# Antibody Fv substitutions against SsrA-binding protein

A tryptophan on a strand of bacterial SsrA-binding protein, the target, lay against the third heavy-chain loop of the starting antibody Fv. All structures and binding outcomes described here were computed, and none was measured.

Target sequence: MKVFAENRKARNSYEFLEFIESGIVLSGSETKSVRNGGASLIDAFAIIEDEEIWIRELNIERYKYSNEDEYDPRRTRKLLLHKKEIKRLIGLTSVKGNSLIAIKLFEKNGFIKVDLALAKGKKNYDKRKKITSKQHKKEMKDYGPT

Starting Fv: VH: QVQLQESGPGLVKPSETLSLTCTVSGFSIKNHSFHWVRQAPGKGLEWLGVIYYPSRTYYNTPFTSRLTISVDTSKNQFSLKLSSVTAADTAVYYCARSSLRAFDHWGQGTLVTVSS VL: EIVLTQSPDFQSVTPKEKVTITCRASQSVYKNLHWYQQKPDQSPKLLIKHATTLESGIPSRFSGSGSGTDFTLTINSLEAEDAATYYCQQTYSLPYTFGQGTKLEIK

Co-folded model of the target and the binder:
């Protein structure tokens, strides 16, 4: 199993209750960037909106051979779960203090997948601003190809 | 059909806590993110904070010590508490829903006056 | 904090004219910029989302353009009911912010 990114420090801030695997909607250039070590999950979390599930603050660097002038590396991206699973998560995330965080980005059967954690904050919800691009790159290098 | 409605006292004394409720009808608050925005008389719009369902909150910097946004899923409501109010907190208060970052539904607003 | 500066602050316009309102962000917000209309004693109403997408139910005379730091709201042929205050909003970075507003009046 190839891991493209992991939020290893999340256990310092959260107690994990359950893990949920999801797909993710990426462009072709984003897929290439992820496979070349351009992804970071350090600030990433999931929300449920309009009976869909979305990942916020997933950082995917622009693929260097792309000519996209207006690429937003932190655009909101759709996650892929069956409707039944989304409905189950709506109930589970109604519990005060629970959130969905993205902890791993990996390959399964040729597709890029996201491992989500249903998690309870150890310090109540972190409201601070996102970590710098330098810290994102440090974590990506830990999971780059060797 | 989708409606948000603010409610609460229109008059609050200085140093007390302003408490407002937004009642949501026509859809479930479990599926959306909700914001509070205020507008002082004759002034522009000021974003106060958000609750991302399920429970992640963020507050505008001047309000981090005074503001609490919470949800009551059984009543399909979310609320605002703003402590230690002054005359500067006199405003029309709006609740709003966001979808993919845009605020697509707003309540009608409620005027709160802070006066002794 | 991202500051949004609108221009002009006020504009008095004749019906059927083209109206242009600009919004400049202090740093790139990509396409995370939205436009709202607020009539007197009413709540804001979403017109344009994500810089260029017309909200359902909004007349086609309204359009938005731009990305990054420079954005424009255009009303192609002003109607009397368009007299209102218009706000831009960024939702790229917390805290979310609004422009100071542009008031349109009918001559």
């Amino acid at each position: 199993m190839k891991v493209f990114a992991e939020n290893r420090k999340a256990r310092n801030s959260y107690e994990f209750l359950e893990f949920i695997e999801s797909g993710i909607v990426l462009s072709g250039s984003e897929t290439k960037s992820v496979r070349n070590g351009g992804a970071s999950l350090i600030d990433a979390f999931a929300i449920i909106e309009d009976e869909e599930i979305w990942i916020r603050e997933l950082n995917i660097e622009r693929y260097k051979y792309s000519n996209e002038d207006e690429y937003d590396p932190r655009r909101t991206r759709k996650l892929l779960l069956h409707k039944k699973e989304i409905k189950r998560l709506i109930g589970l995330t109604s519990v005060k203090g629970n959130s969905l965080i993205a902890i791993k980005l990996f390959e399964k059967n040729g597709f890029i997948k996201v491992d989500l954690a249903l998690a309870k904050g150890k310090k109540n919800y972190d409201k601070r601003k996102k970590i710098t691009s330098k810290q994102h790159k440090k974590e990506m290098k830990d999971y780059g190809p060797t | 059909q989708v409606q948000l409605q603010e409610s609460g006292p229109g008059l609050v004394k200085p140093s007390e806590t302003l408490s407002l409720t937004c009642t949501v009808s026509g859809f479930s608050i479990k599926n959306h993110s909700f914001h509070w925005v205020r507008q002082a008389p004759g002034k522009g719009l000021e974003w106060l904070g958000v609750i991302y369902y399920p429970s992640r909150t963020y507050y505008n910097t001047p309000f981090t010590s005074r503001l609490t946004i919470s949800v009551d899923t059984s009543k399909n409501q979310f609320s605002l508490k703003l402590s230690s109010v002054t005359a500067a907190d006199t405003a029309v208060y709006y609740c709003a829903r966001s979808s993919l970052r845009a605020f697509d539904h707003w309540g009608q607003g409620t005027l709160v006056t802070v006066s002794s | 904090e991202i500051v949004l500066t609108q221009s002009p602050d006020f504009q008095s316009v004749t019906p059927k004219e083209k109206v242009t309102i600009t919004c400049r962000a202090s740093q790139s917000v990509y396409k995370n910029l939205h436009w709202y209309q607020q009539k007197p004693d009413q709540s804001p109403k979403l017109l344009i989302k994500h810089a260029t997408t017309l909200e359902s139910g909004i007349p086609s005379r309204f359009s938005g353009s731009g990305s990054g730091t420079d954005f424009t709201l255009t009303i192609n042929s002003l109607e009397a009911e368009d007299a209102a205050t218009y706000y831009c909003q960024q939702t790229y970075s917390l805290p979310y912010t609004f422009g100071q507003g542009t008031k349109l009046e009918i001559k």

Numbering runs sequentially along each chain. Antibody residues are marked VH or VL, and unmarked residues belong to the target. Each candidate was made from, and compared with, the best design so far, the incumbent.

## The heavy-chain loops at D50 and I90

Candidate 1, VH N31D, replaced an asparagine whose backbone hydrogen-bonded to that of D50. The change was predicted to hurt binding. No reliable pose emerged, but D50 and E51 may have repelled the added carboxylate.

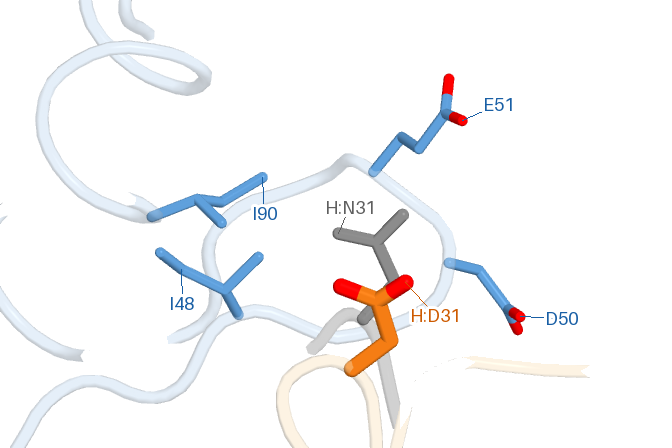
VH N31D is shown near D50 and E51, with the old side chain gray, the new one orange and target residues blue. The close-ups each come from a single predicted structure, whose polar contacts are dashed; a bond that most other predictions lack is treated as absent in the text.

Candidate 2, VH N31E+T57Y+S98K+S99R, altered residues that bonded to E49 and D50 or grazed E49 and K127. The modelled interaction was greatly weakened. The Fv could not be placed with confidence, and no single substitution could be blamed.

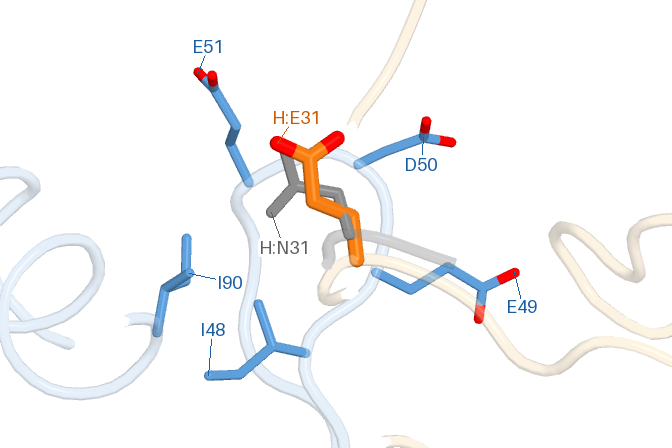
VH N31E is overlaid on the earlier pose beside E49, D50 and E51.

Candidate 3, VH K30R+Y53W+Y59R + VL Y30N, changed residues touching I90, K127 and the Y71–P73 loop. In silico, it lowered affinity sharply. Without a dependable pose, the cause remained unresolved.

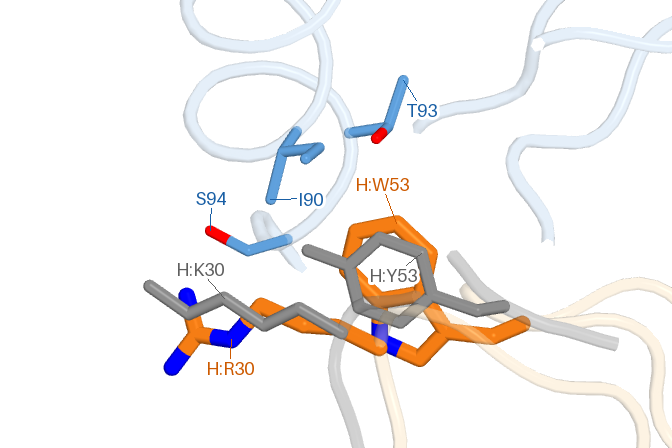
VH Y53W+K30R is shown with I90, T93 and S94.

Candidate 4, VH Y53N, removed a tyrosine hydrogen-bonded to the I90 backbone. Its affinity was estimated to be far higher than the incumbent's, and it was carried forward. The asparagine formed a backbone-to-backbone hydrogen bond with I48, against which VH P54 now rested. A small, neutral side chain probably let the loop settle against this strand.

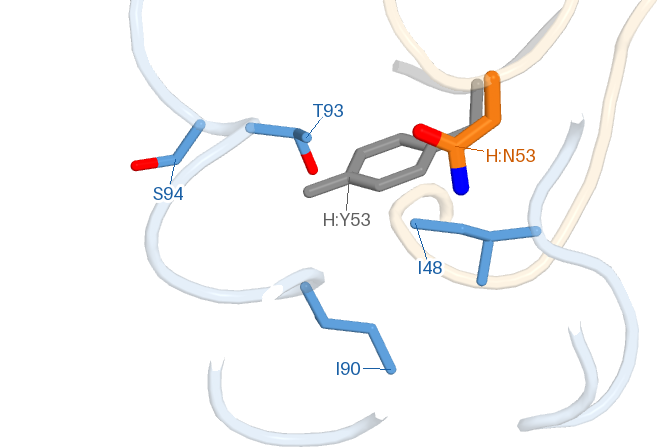
VH Y53N is shown with I48, I90 and T93.

## The F45 face and the surrounding loops

Candidate 5, VH N53F+Y58L+S98H + VL Y30M, replaced residues meeting I48, F45, E49 (lightly) and Y71–P73, respectively. The change was predicted to hurt binding severely. Its pose was uncertain, although renewed bulk at VH 53 may have contributed.

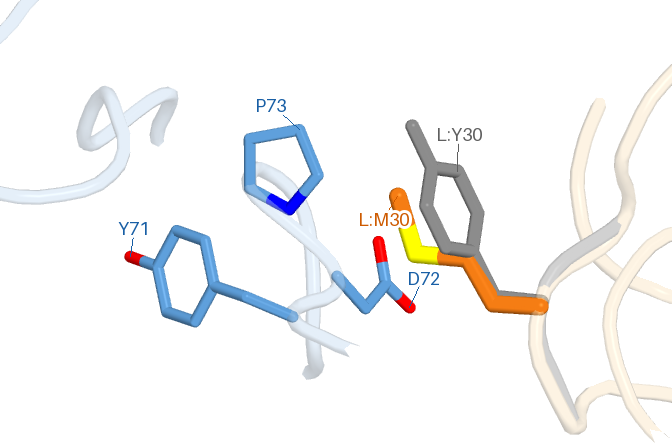
VL Y30M is overlaid on the earlier pose beside Y71, D72 and P73.

Candidate 6, VH K30T+H32R+Y52L+S55Q, altered contacts with I90, S94, D50, F45, I47, R56 and G97. The computed interaction was much weakened. In a shifted pose, VH R32 formed a salt bridge with D50, but VH L52 retained only F45, and VH T30 and VH Q55 made glancing contacts. The new ion pair apparently could not offset looser packing.

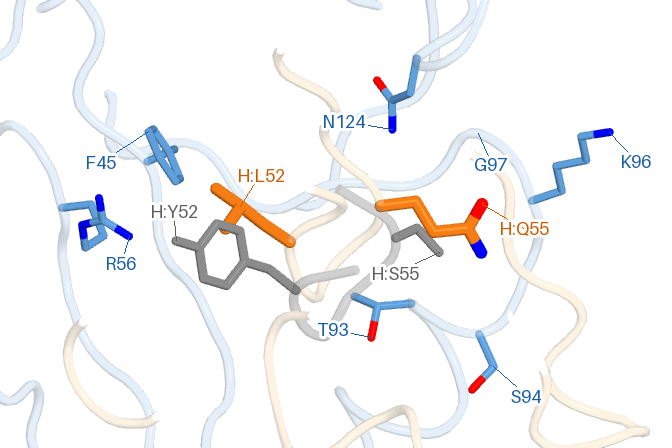
VH S55Q+Y52L is shown with F45, R56 and G97.

Candidate 7, VH Y52N+N53D+R56K + VL Y96G, changed residues that covered F45 and I47 and hydrogen-bonded to Y14, I48 and R56. In silico, affinity fell steeply. No trustworthy pose resulted, perhaps because several supports were removed together.

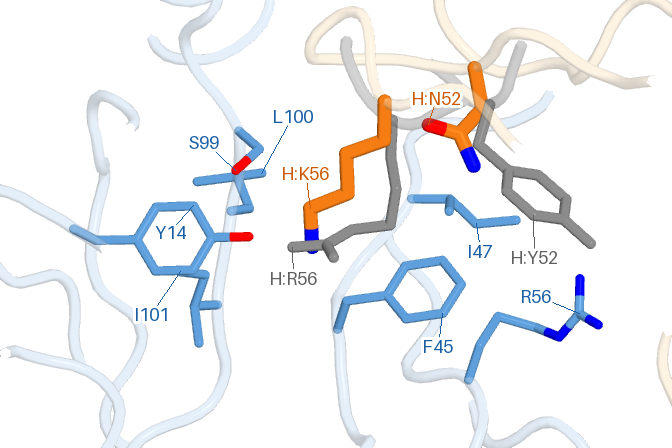
VH Y52N+R56K is overlaid on the earlier pose near Y14, F45, I47 and target R56.

Candidate 8, VH N31F+Y58V+S99T+L100W, replaced residues bonded to E49–E51 or lying against F45 and W54. Estimated affinity was far below the incumbent's. The new aromatics found packing partners, but the pose moved, VH V58 left F45, VH T99 only brushed E49, and VH H32 lost its D50 bond. These losses plausibly outweighed the added packing.

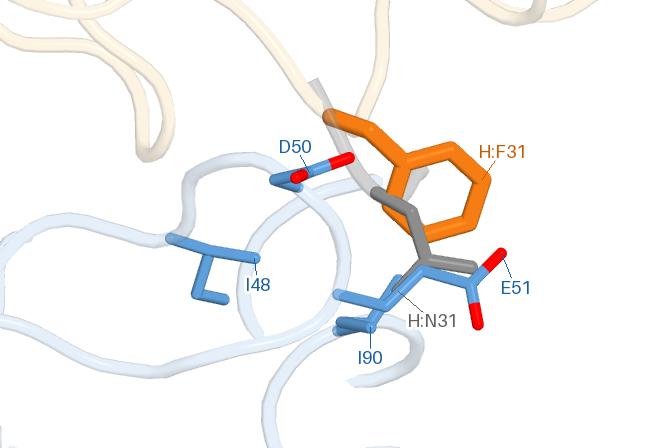
VH N31F is shown with D50, E51 and I90.

Candidate 9, VH Y58Q, exchanged a ring resting on F45. The change was predicted to be neutral for binding and was not kept. Glutamine merely grazed F45 and R128, suggesting that this ring was dispensable.

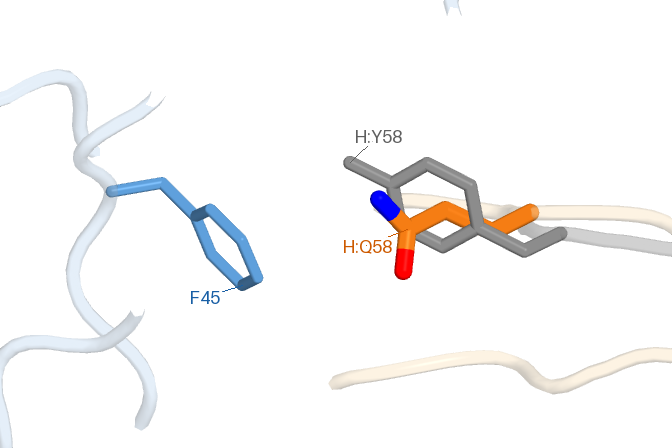
VH Y58Q is shown beside F45.

Candidate 10, VH Y52R+R56Y+S99T + VL Y30F, altered contacts with F45, I47, R56, Y14, E49 and Y71–P73. The modelled interaction was greatly weakened. The Fv shifted, and although VL F30 still met Y71 and D72, the new VH residues made little or no contact. An arginine facing R56 may have been repelled.

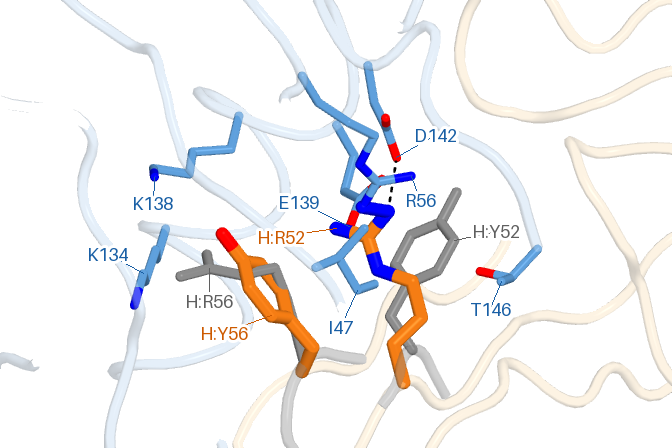
VH Y52R+R56Y is shown near I47, target R56 and T146, with the old binder overlaid on the new pose.

## The charged residues E49, R56 and D72

Candidate 11, VH N31T + VL Y30R+N32Y+Y96E, changed partners of D50, E51, Y71–P73 and R56. In silico, it lowered affinity. VL R30 and VL Y32 still engaged the loop, but the E51 bond disappeared, and neither VL E96 nor VH R101 kept the earlier contact with R56. Loosening around that arginine was a possible cause.

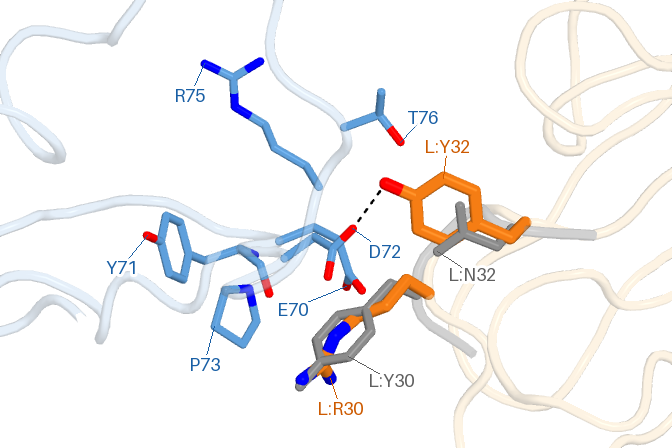
VL Y30R+N32Y is shown with Y71, D72 and P73.

Candidate 12 was VH H32G+Y58Q+S99H+R101E. The first three positions had contacted D50, F45 and E49, while VH R101 had bonded to E57, R74 and T76 and lain against the like-charged R56. Affinity was estimated to exceed the incumbent's, and all four substitutions were carried forward. VH E101 formed a salt bridge with R56, VH H99 bonded to E49 while touching D50 and W54, and VH S33 gained a bond to E49. Relief of repulsion between the arginines was a plausible explanation, though VH R101E was never tested alone.

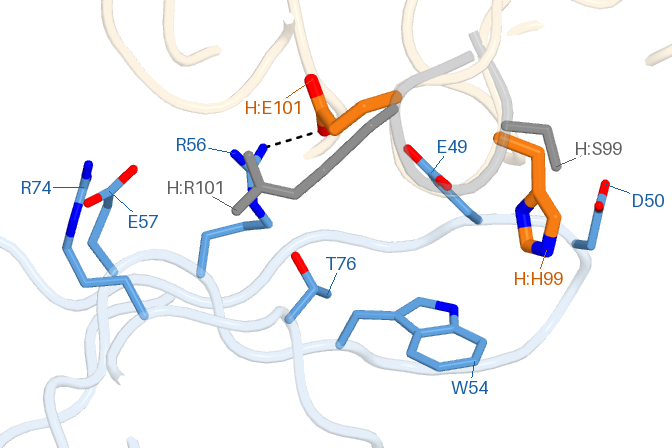
VH R101E+S99H is shown with E49, W54, R56 and E57.

Candidate 13, VH Y52L+R56M+E101Q + VL L94N, replaced residues contacting F45, I47, R56 and K130. The predicted interaction was preserved, and the incumbent stayed. Packing on F45, I47 and R56 persisted, whereas the salt bridge and the hydrogen bonds from these positions vanished. Nonpolar cover and the absence of a positive charge at VH 101 may have sufficed.

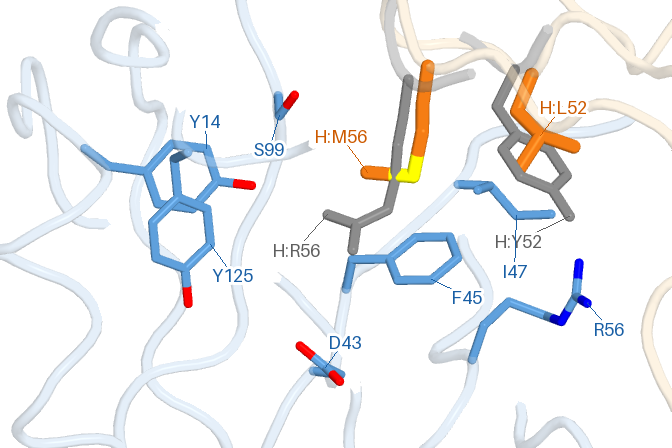
VH Y52L+R56M is shown with F45, I47 and target R56.

## The rim of the site and the helix at S94

Candidate 14, VL L94S, changed a leucine whose backbone bonded to K130. In silico, affinity was essentially unaltered, and the substitution was not retained. Serine made no persistent contact, so that bond probably mattered little.

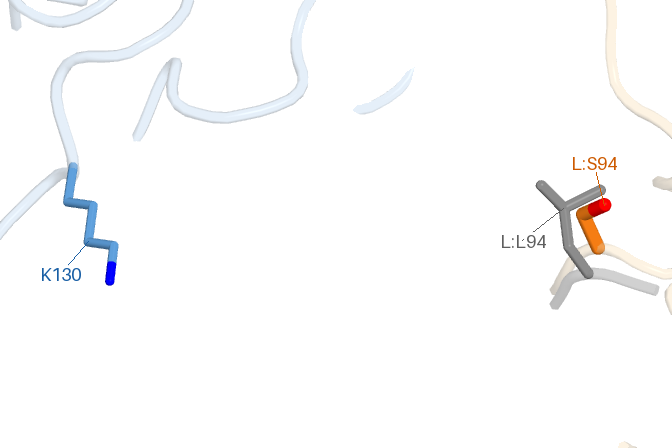
VL L94S is shown beside K130.

Candidate 15, VH P54A, replaced a proline lying against target T93, S99 and L100. Estimated affinity was higher than the incumbent's, and the substitution was carried forward. Alanine rested on S94, and VH F27 and VH N31 gained contacts with D50. VH N53 lost its T93 bond and its backbone pairing with I48, and VH H99 left W54. Removing the rigid ring may have allowed the loops to reseat.

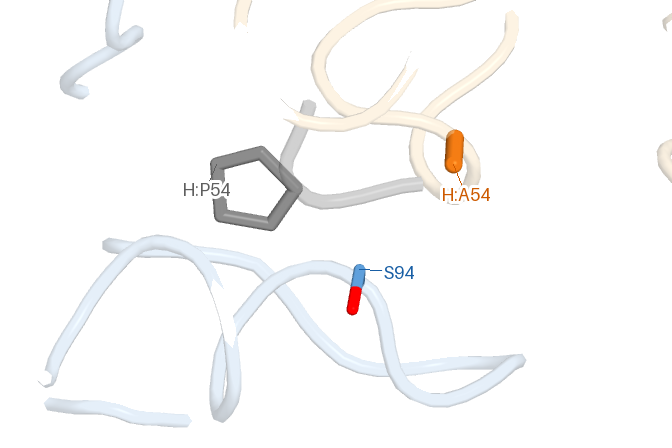
VH P54A is shown beside S94, with the old binder overlaid on the new pose.

Candidate 16, VH H99Y, exchanged a histidine hydrogen-bonded to E49. The change was computed to be neutral for binding and was not kept. Tyrosine lay against E49 and bonded to E52, apparently an even trade.

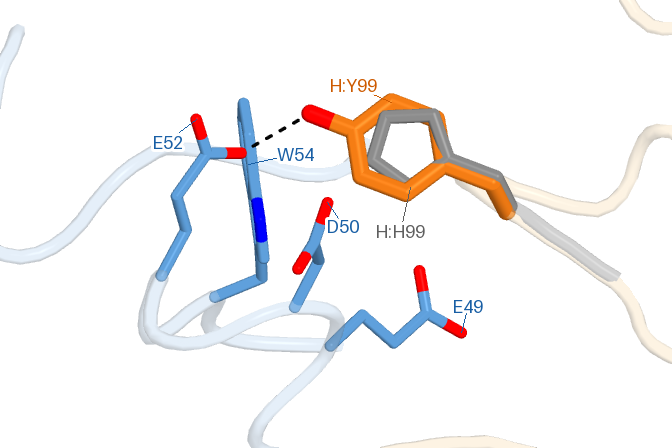
VH H99Y is shown with E49, E52 and W54.

Candidate 17, VL K31R, altered a lysine with no stable target contact. The modelled interaction was preserved, and the incumbent stayed. Arginine likewise found no steady partner, which probably explained the result, although VH E101 gained a bond to T76.

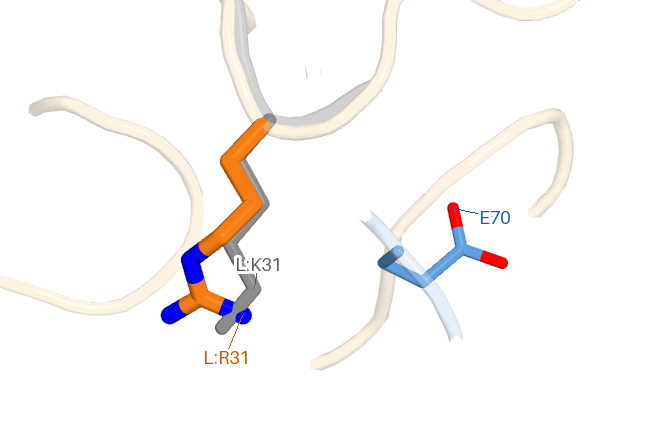
VL K31R is shown near E70.

## The whole interface

Candidate 15 was the best overall and was predicted to bind far better than the start. It carried VH H32G+Y53N+P54A+Y58Q+S99H+R101E, with VL unchanged.

Final Fv: VH: QVQLQESGPGLVKPSETLSLTCTVSGFSIKNGSFHWVRQAPGKGLEWLGVIYNASRTQYNTPFTSRLTISVDTSKNQFSLKLSSVTAADTAVYYCARSHLEAFDHWGQGTLVTVSS VL: EIVLTQSPDFQSVTPKEKVTITCRASQSVYKNLHWYQQKPDQSPKLLIKHATTLESGIPSRFSGSGSGTDFTLTINSLEAEDAATYYCQQTYSLPYTFGQGTKLEIK

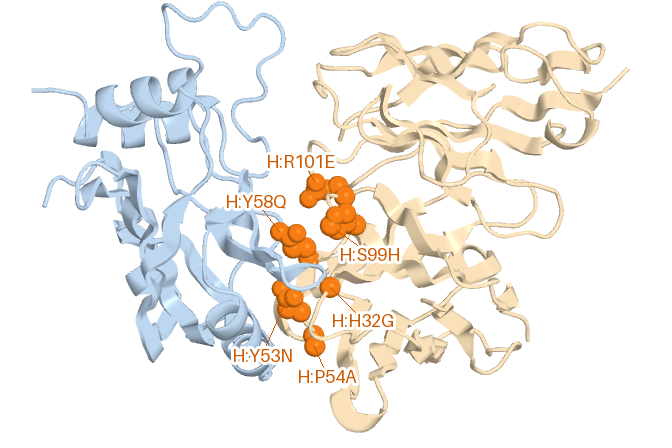
The final complex is shown with the target pale blue, the binder pale orange and side chains differing from the start as orange spheres.

The predictions most directly favored compact, neutral residues between I48 and the helix bearing S94, namely asparagine at VH 53 and alanine at VH 54. The preferred models also offered hydrogen-bonding partners to E49–E51 through VH N31, VH S33, VH H99 and the backbone of VH L100, whose side chain covered W54. VH 52 and VH 56 supplied packing over F45 and I47, while an acidic or neutral VH 101 faced R56. On the light chain, VL Y30, VL N32 and VL Y92 held the Y71–R74 loop, and VL Y96 bonded to R56.

The predictions disfavored an acid at VH 31 and an aromatic ring at VH 53. Positive charge at VH 52 or VH 101, next to R56, also appeared best avoided, although that inference rested on combined substitutions.